The target is a peptidase M23 domain-containing protein from Campylobacterales, possibly just one domain of it.

Target sequence: MAPLEDFVVKRKFGNYIDPIYKIKIFNESVILSSNVPNAKVQNVLDGKVIYAKDTAVLEKVVIVENSYGIHTIYAHLSKIAPTIKVGEKIRKGYVIGRVEQDLTFEVTQKNYHIDPLELITVK

Starting nanobody, numbered sequentially along the chain like the target: EVQLVESGGGVVQPGGSLRLSCAASGSISNAARMAWYRQAPGKQRELVALIGFLGFIYSADSVKGRFTISRVNAKDTVYLQMNSLRPEDTALYYCYMRRSRSGTFKNYWGQGTLVTVSS

Structure prediction before any mutation:
């Protein structure tokens, strides 16, 4: 399952050669760009909401604690859904919030960043 | 504009330890990530470890279990604890910061600190 219904991968996880500086830059997240405006963002794995805040760096962020030491992080949200409460268990498909166009999506296991595309289906 | 100054490099024998420090001239509280890269002679600059805004980390496989990145926002400083050093770890080590503002990023690099691992 993917966190957006209709999207392209705008930025992949891992090393890129920066076209301006010609050096390897590491991306610890993916950017998924919605093909529709103000898209719903949905939870990709059953888990518990452990974080839901507006931040200076990542804008609105929701973190879901999943099984096997996995965390899923939904960042740069334009809105967090009013039904999202820290401590609540939510199922796969549950609406987390919205993005204007781009979702920053991170996945960690045991606090280490891993490639989010290993967790979701990309068309 | 933020400046990054690395320190703590030096010459050490195999199996030894070093702690690198990176002092920023401005606040790192707004940094989307802080990282250490290294460049050995004749090689491309490569990521060693990073720590993100939320405190999650990534380490290159070659250093996993031996090197630990940390950040102390109150001191505007990032550290790299390097243990069990090997000759292959000999390189110029660079501090890196990416600051994020609403869909844009600015990258900052230090000038590097030399680590030499030799007997």
């Amino acid at each position: 399952m993917a966190p957006l219904e209709d999207f392209v991968v705008k930025r992949k996880f891992g090393n890129y050669i920066d076209p301006i500086y010609k050096i390897k830059i590491f991306n610890e997240s993916v950017i998924l760009s919605s093909n529709v405006p103000n898209a719903k963002v949905q939870n990709v794995l059953d888990g518990k909401v452990i974080y839901a805040k507006d931040t200076a760096v990542l804008e609105k962020v929701v973190i879901v604690e999943n099984s096997y030491g996995i965390h899923t992080i939904y960042a740069h949200l334009s809105k967090i859904a009013p039904t999202i409460k820290v401590g609540e268990k939510i199922r796969k498909g549950y609406v987390i919030g919205r993005v204007e166009q781009d979702l920053t999506f991170e996945v960690t296991q045991k606090n280490y960043h891993i490639d989010p595309l290993e967790l979701i289906t990309v068309k | 504009e933020v400046q990054l100054v690395e320190s703590g490099g030096g010459v050490v024998q195999p199996g030894g330890s070093l702690r690198l420090s990176c002092a920023a001239s401005g606040s790192i509280s707004n940094a989307a990530r802080m990282a250490w890269y290294r460049q050995a002679p004749g090689k491309q600059r490569e990521l060693v470890a990073l720590i993100g805004f939320l405190g999650f980390i990534y380490s290159a496989d070659s250093v996993k279990g031996r090197f630990t990145i940390s950040r102390v926002n109150a001191k505007d400083t990032v550290y790299l604890q390097m243990n069990s050093l090997r000759p292959e770890d000999t390189a110029l080590y660079y501090c890196y910061m990416r600051r994020s503002r609403s869909g844009t990023f600015k990258n900052y690099w230090g000038q590097g600190t030399l680590v030499t691992v030799s007997s």

All structures and changes in binding described here are computed by a model, and none has been measured.

The first candidate carries R33F, in CDR1. The binder's R33 forms a hydrogen bond to the backbone of target F26 and a salt bridge with target E28. In terms of predicted binding, R33F is a step backward from the starting design, which remains the template. The model cannot place the variant reliably, so its contacts are unknown. Phenylalanine has neither a charge nor a side-chain hydrogen-bond donor, and the loss of both polar links is the likely cost.

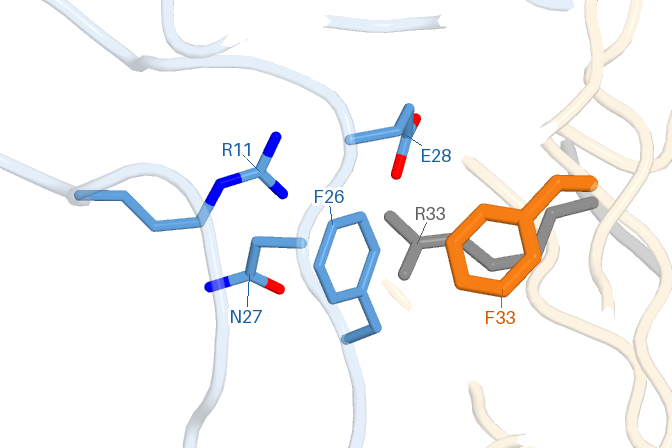
R33F is shown near target R11, F26, N27 and E28, with the old side chain in gray, the new one in orange and target residues in blue. Here and below, any dashes link polar atoms that lie close in one sampled model; the text goes by what most predictions agree on, which may be fewer bonds.

Next comes Y58R, in CDR2, where the binder's tyrosine lies against target F26. The predicted affinity of this variant, set against the template, comes out far behind. No trustworthy pose emerges. A flexible, charged side chain is probably a poor substitute for a flat ring beside the target's phenylalanine.

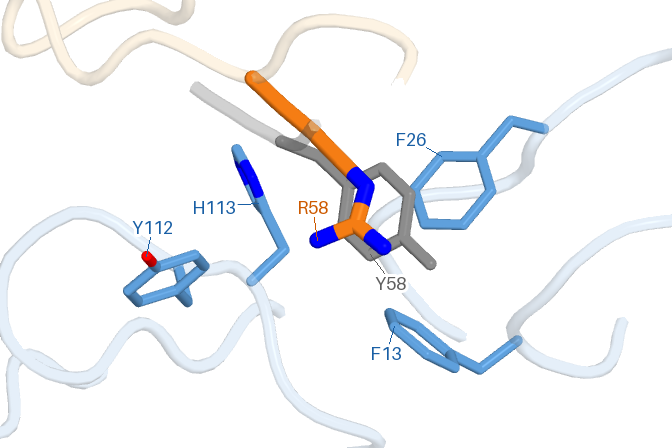
Y58R is shown with target F13, F26, Y112 and H113.

Y58W replaces the same tyrosine, and its contact with target F26, with a larger aromatic group. Following this change, the binder is expected to hold the target much less tightly than the template does. Its placement is again uncertain. Aromatic character alone is evidently not enough, and the double ring may be too bulky or the wrong shape here.

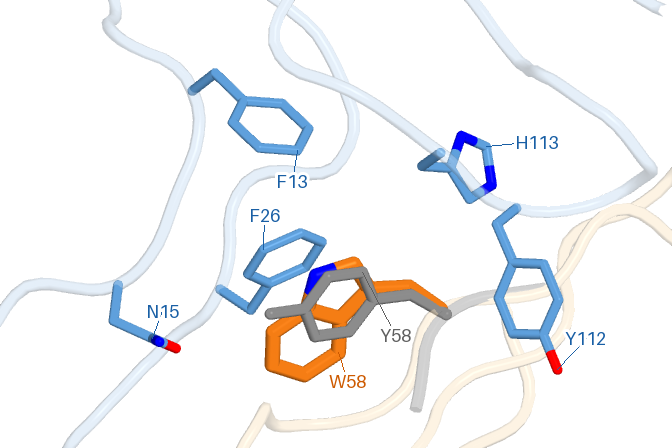
Y58W is shown with target F13, N15, F26, Y112 and H113.

Y58F keeps the ring that meets target F26 and removes only the hydroxyl. For modelled binding, this is a step down from the template, though a smaller one than with arginine or tryptophan. There is no dependable pose to inspect. The milder loss suggests that a ring of this size supplies part of what the position needs and the hydroxyl supplies more, although the template's contacts do not reveal how.

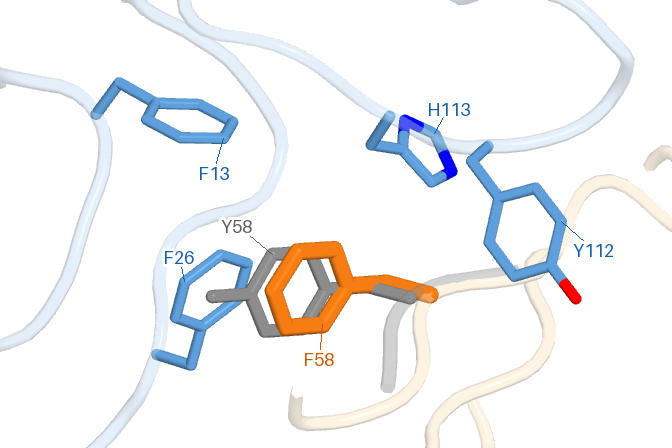
Y58F is shown with target F13, F26, Y112 and H113.

I57L changes the neighboring CDR2 residue. The binder's I57 makes backbone-to-backbone hydrogen bonds with target N111 and H113 while resting against target Y112. The variant's computed affinity comes out far ahead of the template's, and it becomes the new template. L57 has the same partners as before, so the contacts do not explain the gain. Leucine branches one carbon farther from the backbone than isoleucine, which may let it settle against Y112 more comfortably while the backbones stay paired.

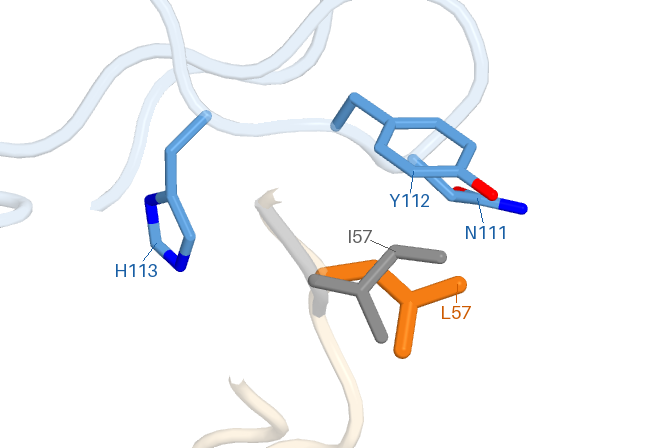
I57L is shown with target N111, Y112 and H113.

On this template, L54W alters a CDR2 leucine that nestles among target Y51, L58 and I63. After the change, the binder is predicted to bind much less tightly, and L54 stays. The model finds no convincing arrangement for the complex. Although this patch is hydrophobic, a rigid indole probably needs more room than it offers.

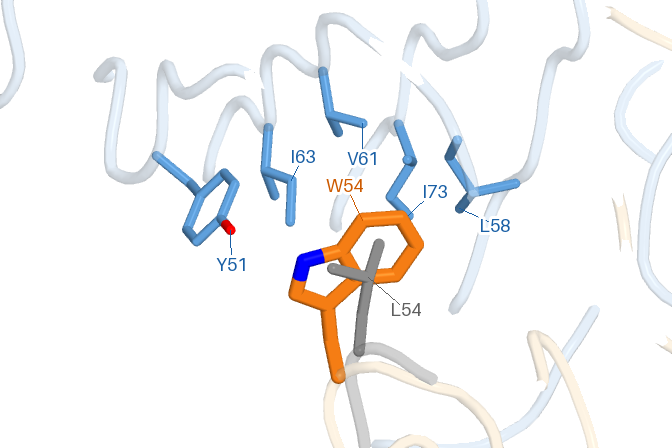
L54W is shown with target Y51, L58, V61, I63 and I73.

Y58I returns to the binder's tyrosine, which in the current template touches both target F26 and H113. In predicted binding, it is a large step backward. With no reliable pose, any explanation is tentative, but a short, branched side chain would lack both the flat face and the reach of tyrosine. Hydrophobicity by itself does not seem to satisfy this position.

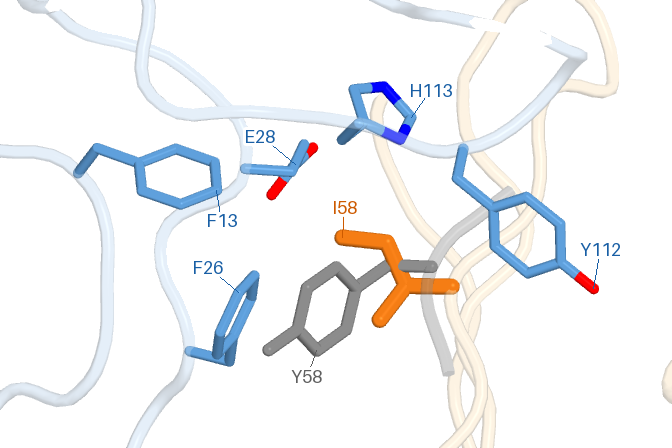
Y58I is shown with target F13, F26, E28, Y112 and H113.

A32S adds a hydroxyl to a CDR1 alanine that only grazes target V57. Set against the template, the variant's expected affinity comes out behind, so the alanine is kept. S32 brushes target E28 and V57 without forming a hydrogen bond. Such faint contacts say little about the loss, though a hydroxyl that finds no partner may be a liability.

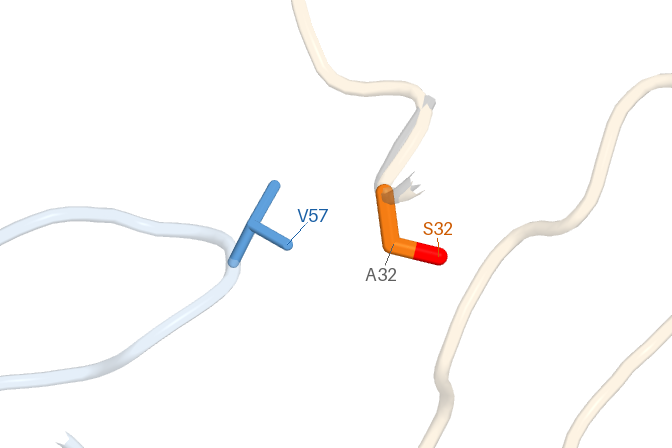
A32S is shown with target V57.

Y58R is now tried in the presence of L57, replacing the tyrosine that contacts target F26 and H113. With this change, the binder is expected to grip the target far less tightly than the template does. This time a pose is available: R58 lies against target F13 and F26 and donates a hydrogen bond to the backbone of target H113. A new hydrogen bond does not guarantee a better design. Immobilizing arginine and drawing its charge partly out of water, next to two phenylalanines, may cost more than the bond returns.

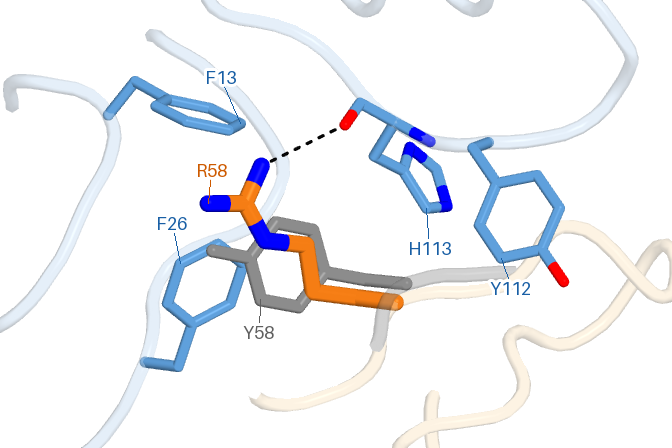
Y58R, made on the template containing L57, is shown with target F13, F26, Y112 and H113.

L57E puts an acid in place of the binder leucine that pairs with the backbone of target N111 and H113 and leans on Y112. In terms of modelled binding, it is a major setback relative to the template. The variant cannot be positioned with confidence. Glutamate could in principle make the same backbone bonds, so the likelier problem is a charge where a nonpolar side chain covered the tyrosine.

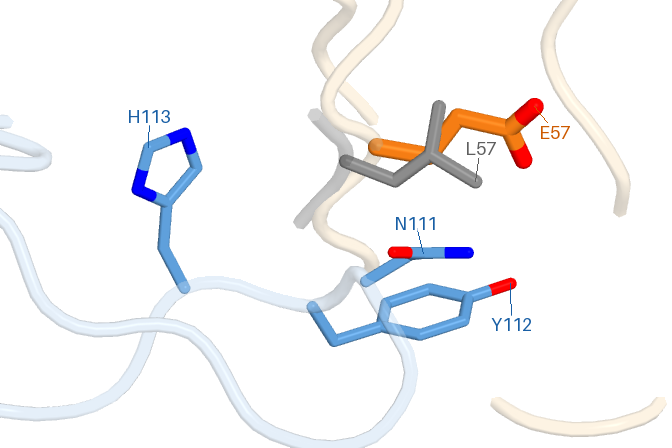
L57E is shown with target N111, Y112 and H113, the variant being laid onto the earlier design's pose.

L57H offers a small polar ring in place of the leucine beside target Y112. Its predicted affinity falls far behind that of the template. The pose is unresolved here too. Histidine can stack with tyrosine, but its rigidity and polar nitrogens appear to suit this spot much less than an aliphatic group does.

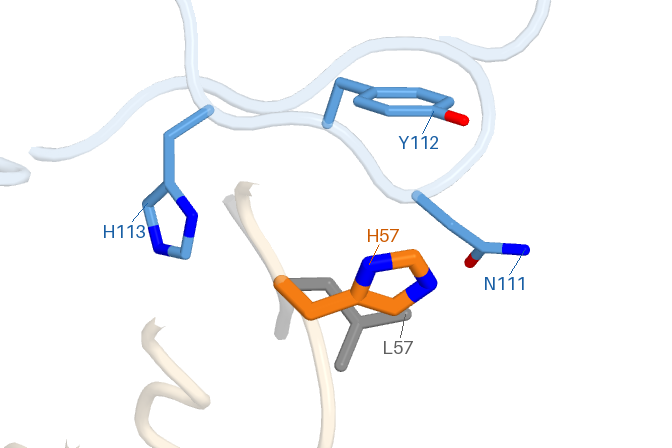
L57H is shown with target N111, Y112 and H113.

L57N swaps that leucine, with its backbone pairing and Y112 contact, for an amide of similar shape. Following the change, binding is expected to be much weaker, and L57 is retained. No credible pose results. Since asparagine roughly preserves leucine's outline, this outcome, together with those for glutamate and histidine, points to a need for nonpolar surface.

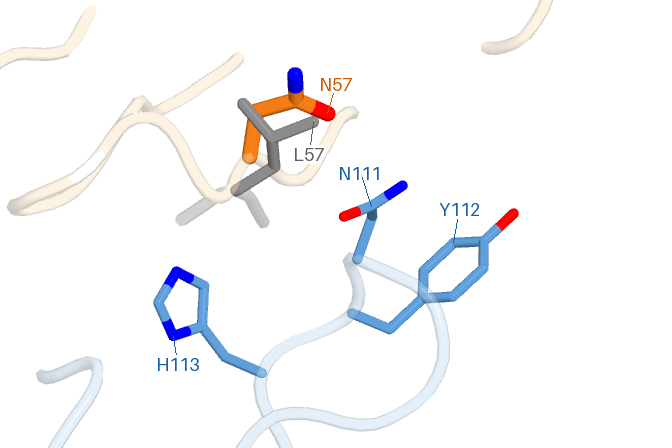
L57N is shown with target N111, Y112 and H113.

S59T adds a methyl group to a CDR2 serine in glancing contact with target Y112. For predicted binding, it is neither a clear gain nor a clear loss, and the template stands. T59 still only skims Y112, while the binder's Y58 picks up a contact with target F13. Position 59 seems too peripheral for one methyl to matter.

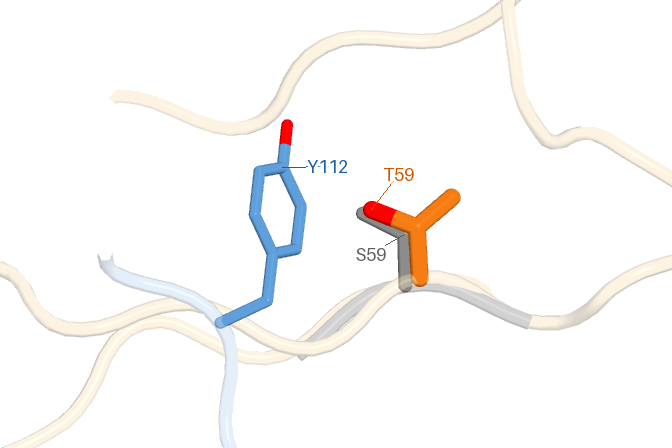
S59T is shown with target Y112.

S100T makes the same substitution in CDR3, where the serine scarcely reaches target V57. The variant's computed affinity comes out about even with the template's, so the change is not carried forward. T100 remains at the fringe of V57, and presumably buries too little extra surface to make a difference.

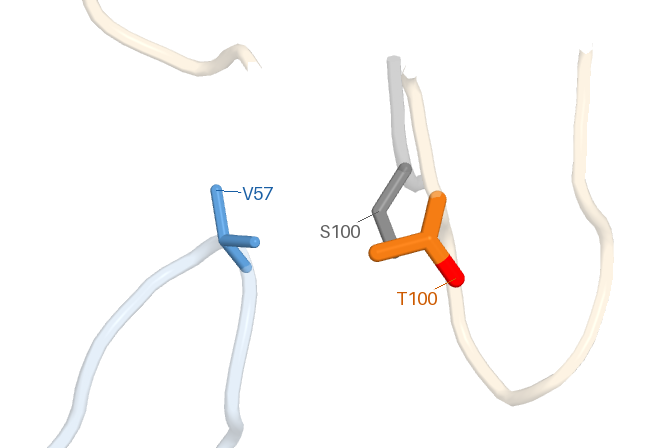
S100T is shown with target V57.

F56E replaces a CDR2 phenylalanine surrounded by target H71, I73, T108, N111 and H113. After this change, the binder is predicted to attach far less tightly than the template, and F56 stays. The model gives no firm placement. The ring fills a pocket in the template, and glutamate would probably leave part of that space empty while burying a charge beside I73.

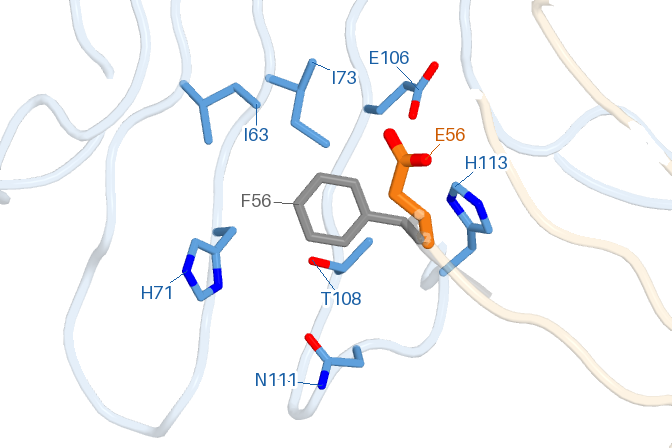
F56E is shown with target I63, H71, I73, E106, T108, N111 and H113.

R33K exchanges one basic residue for another at the CDR1 position that bonds to the backbone of target F26 and pairs with target E28. In terms of predicted binding, it is an improvement, and this candidate becomes the template. K33 keeps the hydrogen bond and the salt bridge and also packs against E28. Elsewhere, the binder's Y58 gains contact with target F13, but S59T produced that contact without benefit. The likelier explanation is that lysine retains the charge that phenylalanine lacked while fitting more closely than arginine.

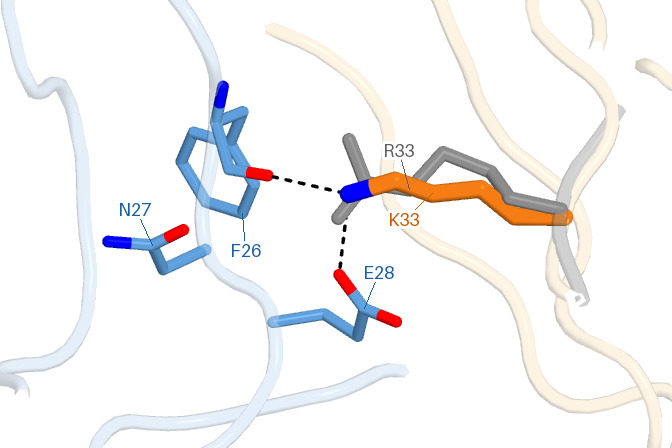
R33K is shown with target F26, N27 and E28.

F53Y adds a hydroxyl to a CDR2 ring that sits against target T55, V57 and L58. Compared with the template, the variant's modelled affinity comes out ahead, and it takes over as the template. The pose shifts, with Y53 hydrogen-bonding to target E59 and packing against V61, I63, I73, A75 and E106. The binder's K33 gains a salt bridge with target E106 but loses its bond to the F26 backbone. Binder L54 and F56 both gain contact with target I63, while L54 leaves target L58 and binder L50 leaves target F26. The hydroxyl may anchor the ring in a more enclosed site, though with so much rearranged, the gain cannot be assigned to one bond.

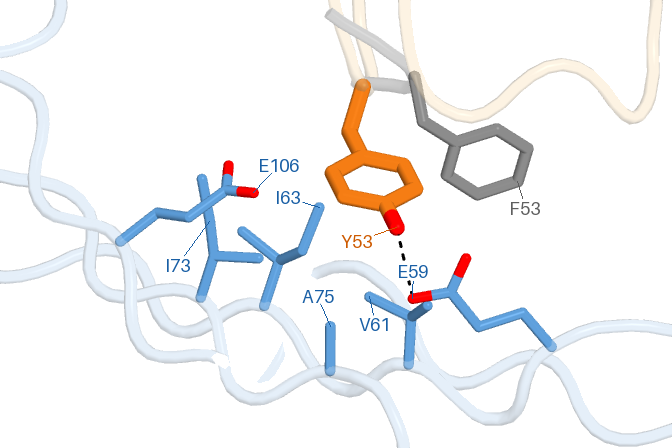
F53Y is shown with target E59, V61, I63, I73, A75 and E106, the old binder being laid onto the new pose.

L50M alters a CDR2 leucine that now rests on target E28. Following this change, the binder is expected to bind about as tightly as the template, which is kept. M50 also rests on E28, but the pose moves again. Binder K33 recovers its bond to the backbone of target F26 and gives up target E106. Binder Y53 meets target T55 and V57, losing V61 and the bond to E59. These trades appear to cancel, which cautions against treating either arrangement as certain.

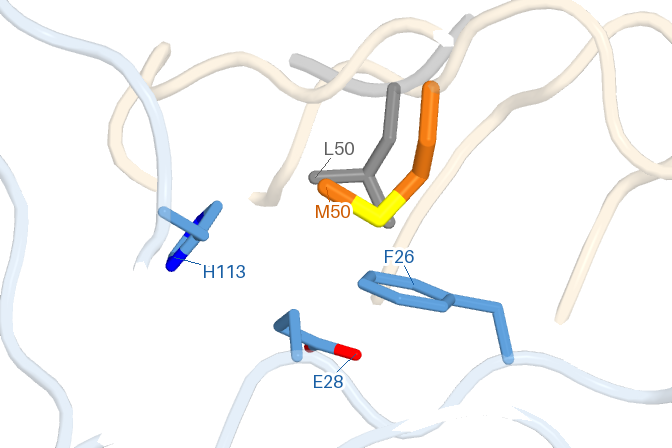
L50M is shown with target F26, E28 and H113.

The best design overall combines I57L, R33K and F53Y. It is predicted to bind far better than the starting nanobody, and its interface is modelled with confidence.

Final sequence: EVQLVESGGGVVQPGGSLRLSCAASGSISNAAKMAWYRQAPGKQRELVALIGYLGFLYSADSVKGRFTISRVNAKDTVYLQMNSLRPEDTALYYCYMRRSRSGTFKNYWGQGTLVTVSS

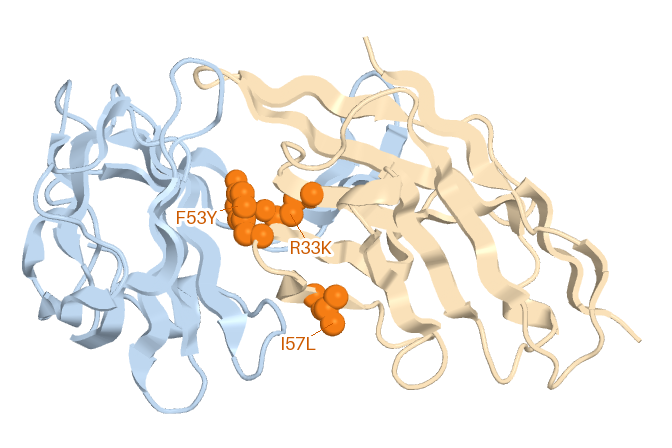
The whole final complex is shown with the target in pale blue, the binder in pale orange and the side chains that differ from the start as orange spheres.

Against this target, the predictions favor an interface centered on CDR2. Binder position 57 pairs its backbone with target N111 and H113 and does best with leucine against Y112. Position 58 favors tyrosine, over every replacement tried, beside target F13, F26 and H113. Phenylalanine at 56 fills the pocket around target I73, T108 and H113, and leucine at 54 suits the patch of target I50, Y51 and I63. Tyrosine at 53 offers a ring for the nonpolar target surface around V61 and I73 and a hydroxyl that can reach E59.

In CDR1, the predictions favor a positive charge at 33, with lysine ahead of arginine, facing target E28 and E106. Other binder residues support this core in the final model, although their importance is untested: Y37 and R98 bond to the backbone of target F26, R98 also pairs with E28, L47 covers F26, and W109 meets target I25.

The predictions argue against an acid at binder position 56, polar side chains at 57, tryptophan at 54, serine at 32, phenylalanine at 33 and the replacement of Y58. Conservative changes at 50, 59 and 100 make little difference. What they favor is a close fit at positions already engaged with the target, reached through small changes that preserve each side chain's basic chemistry.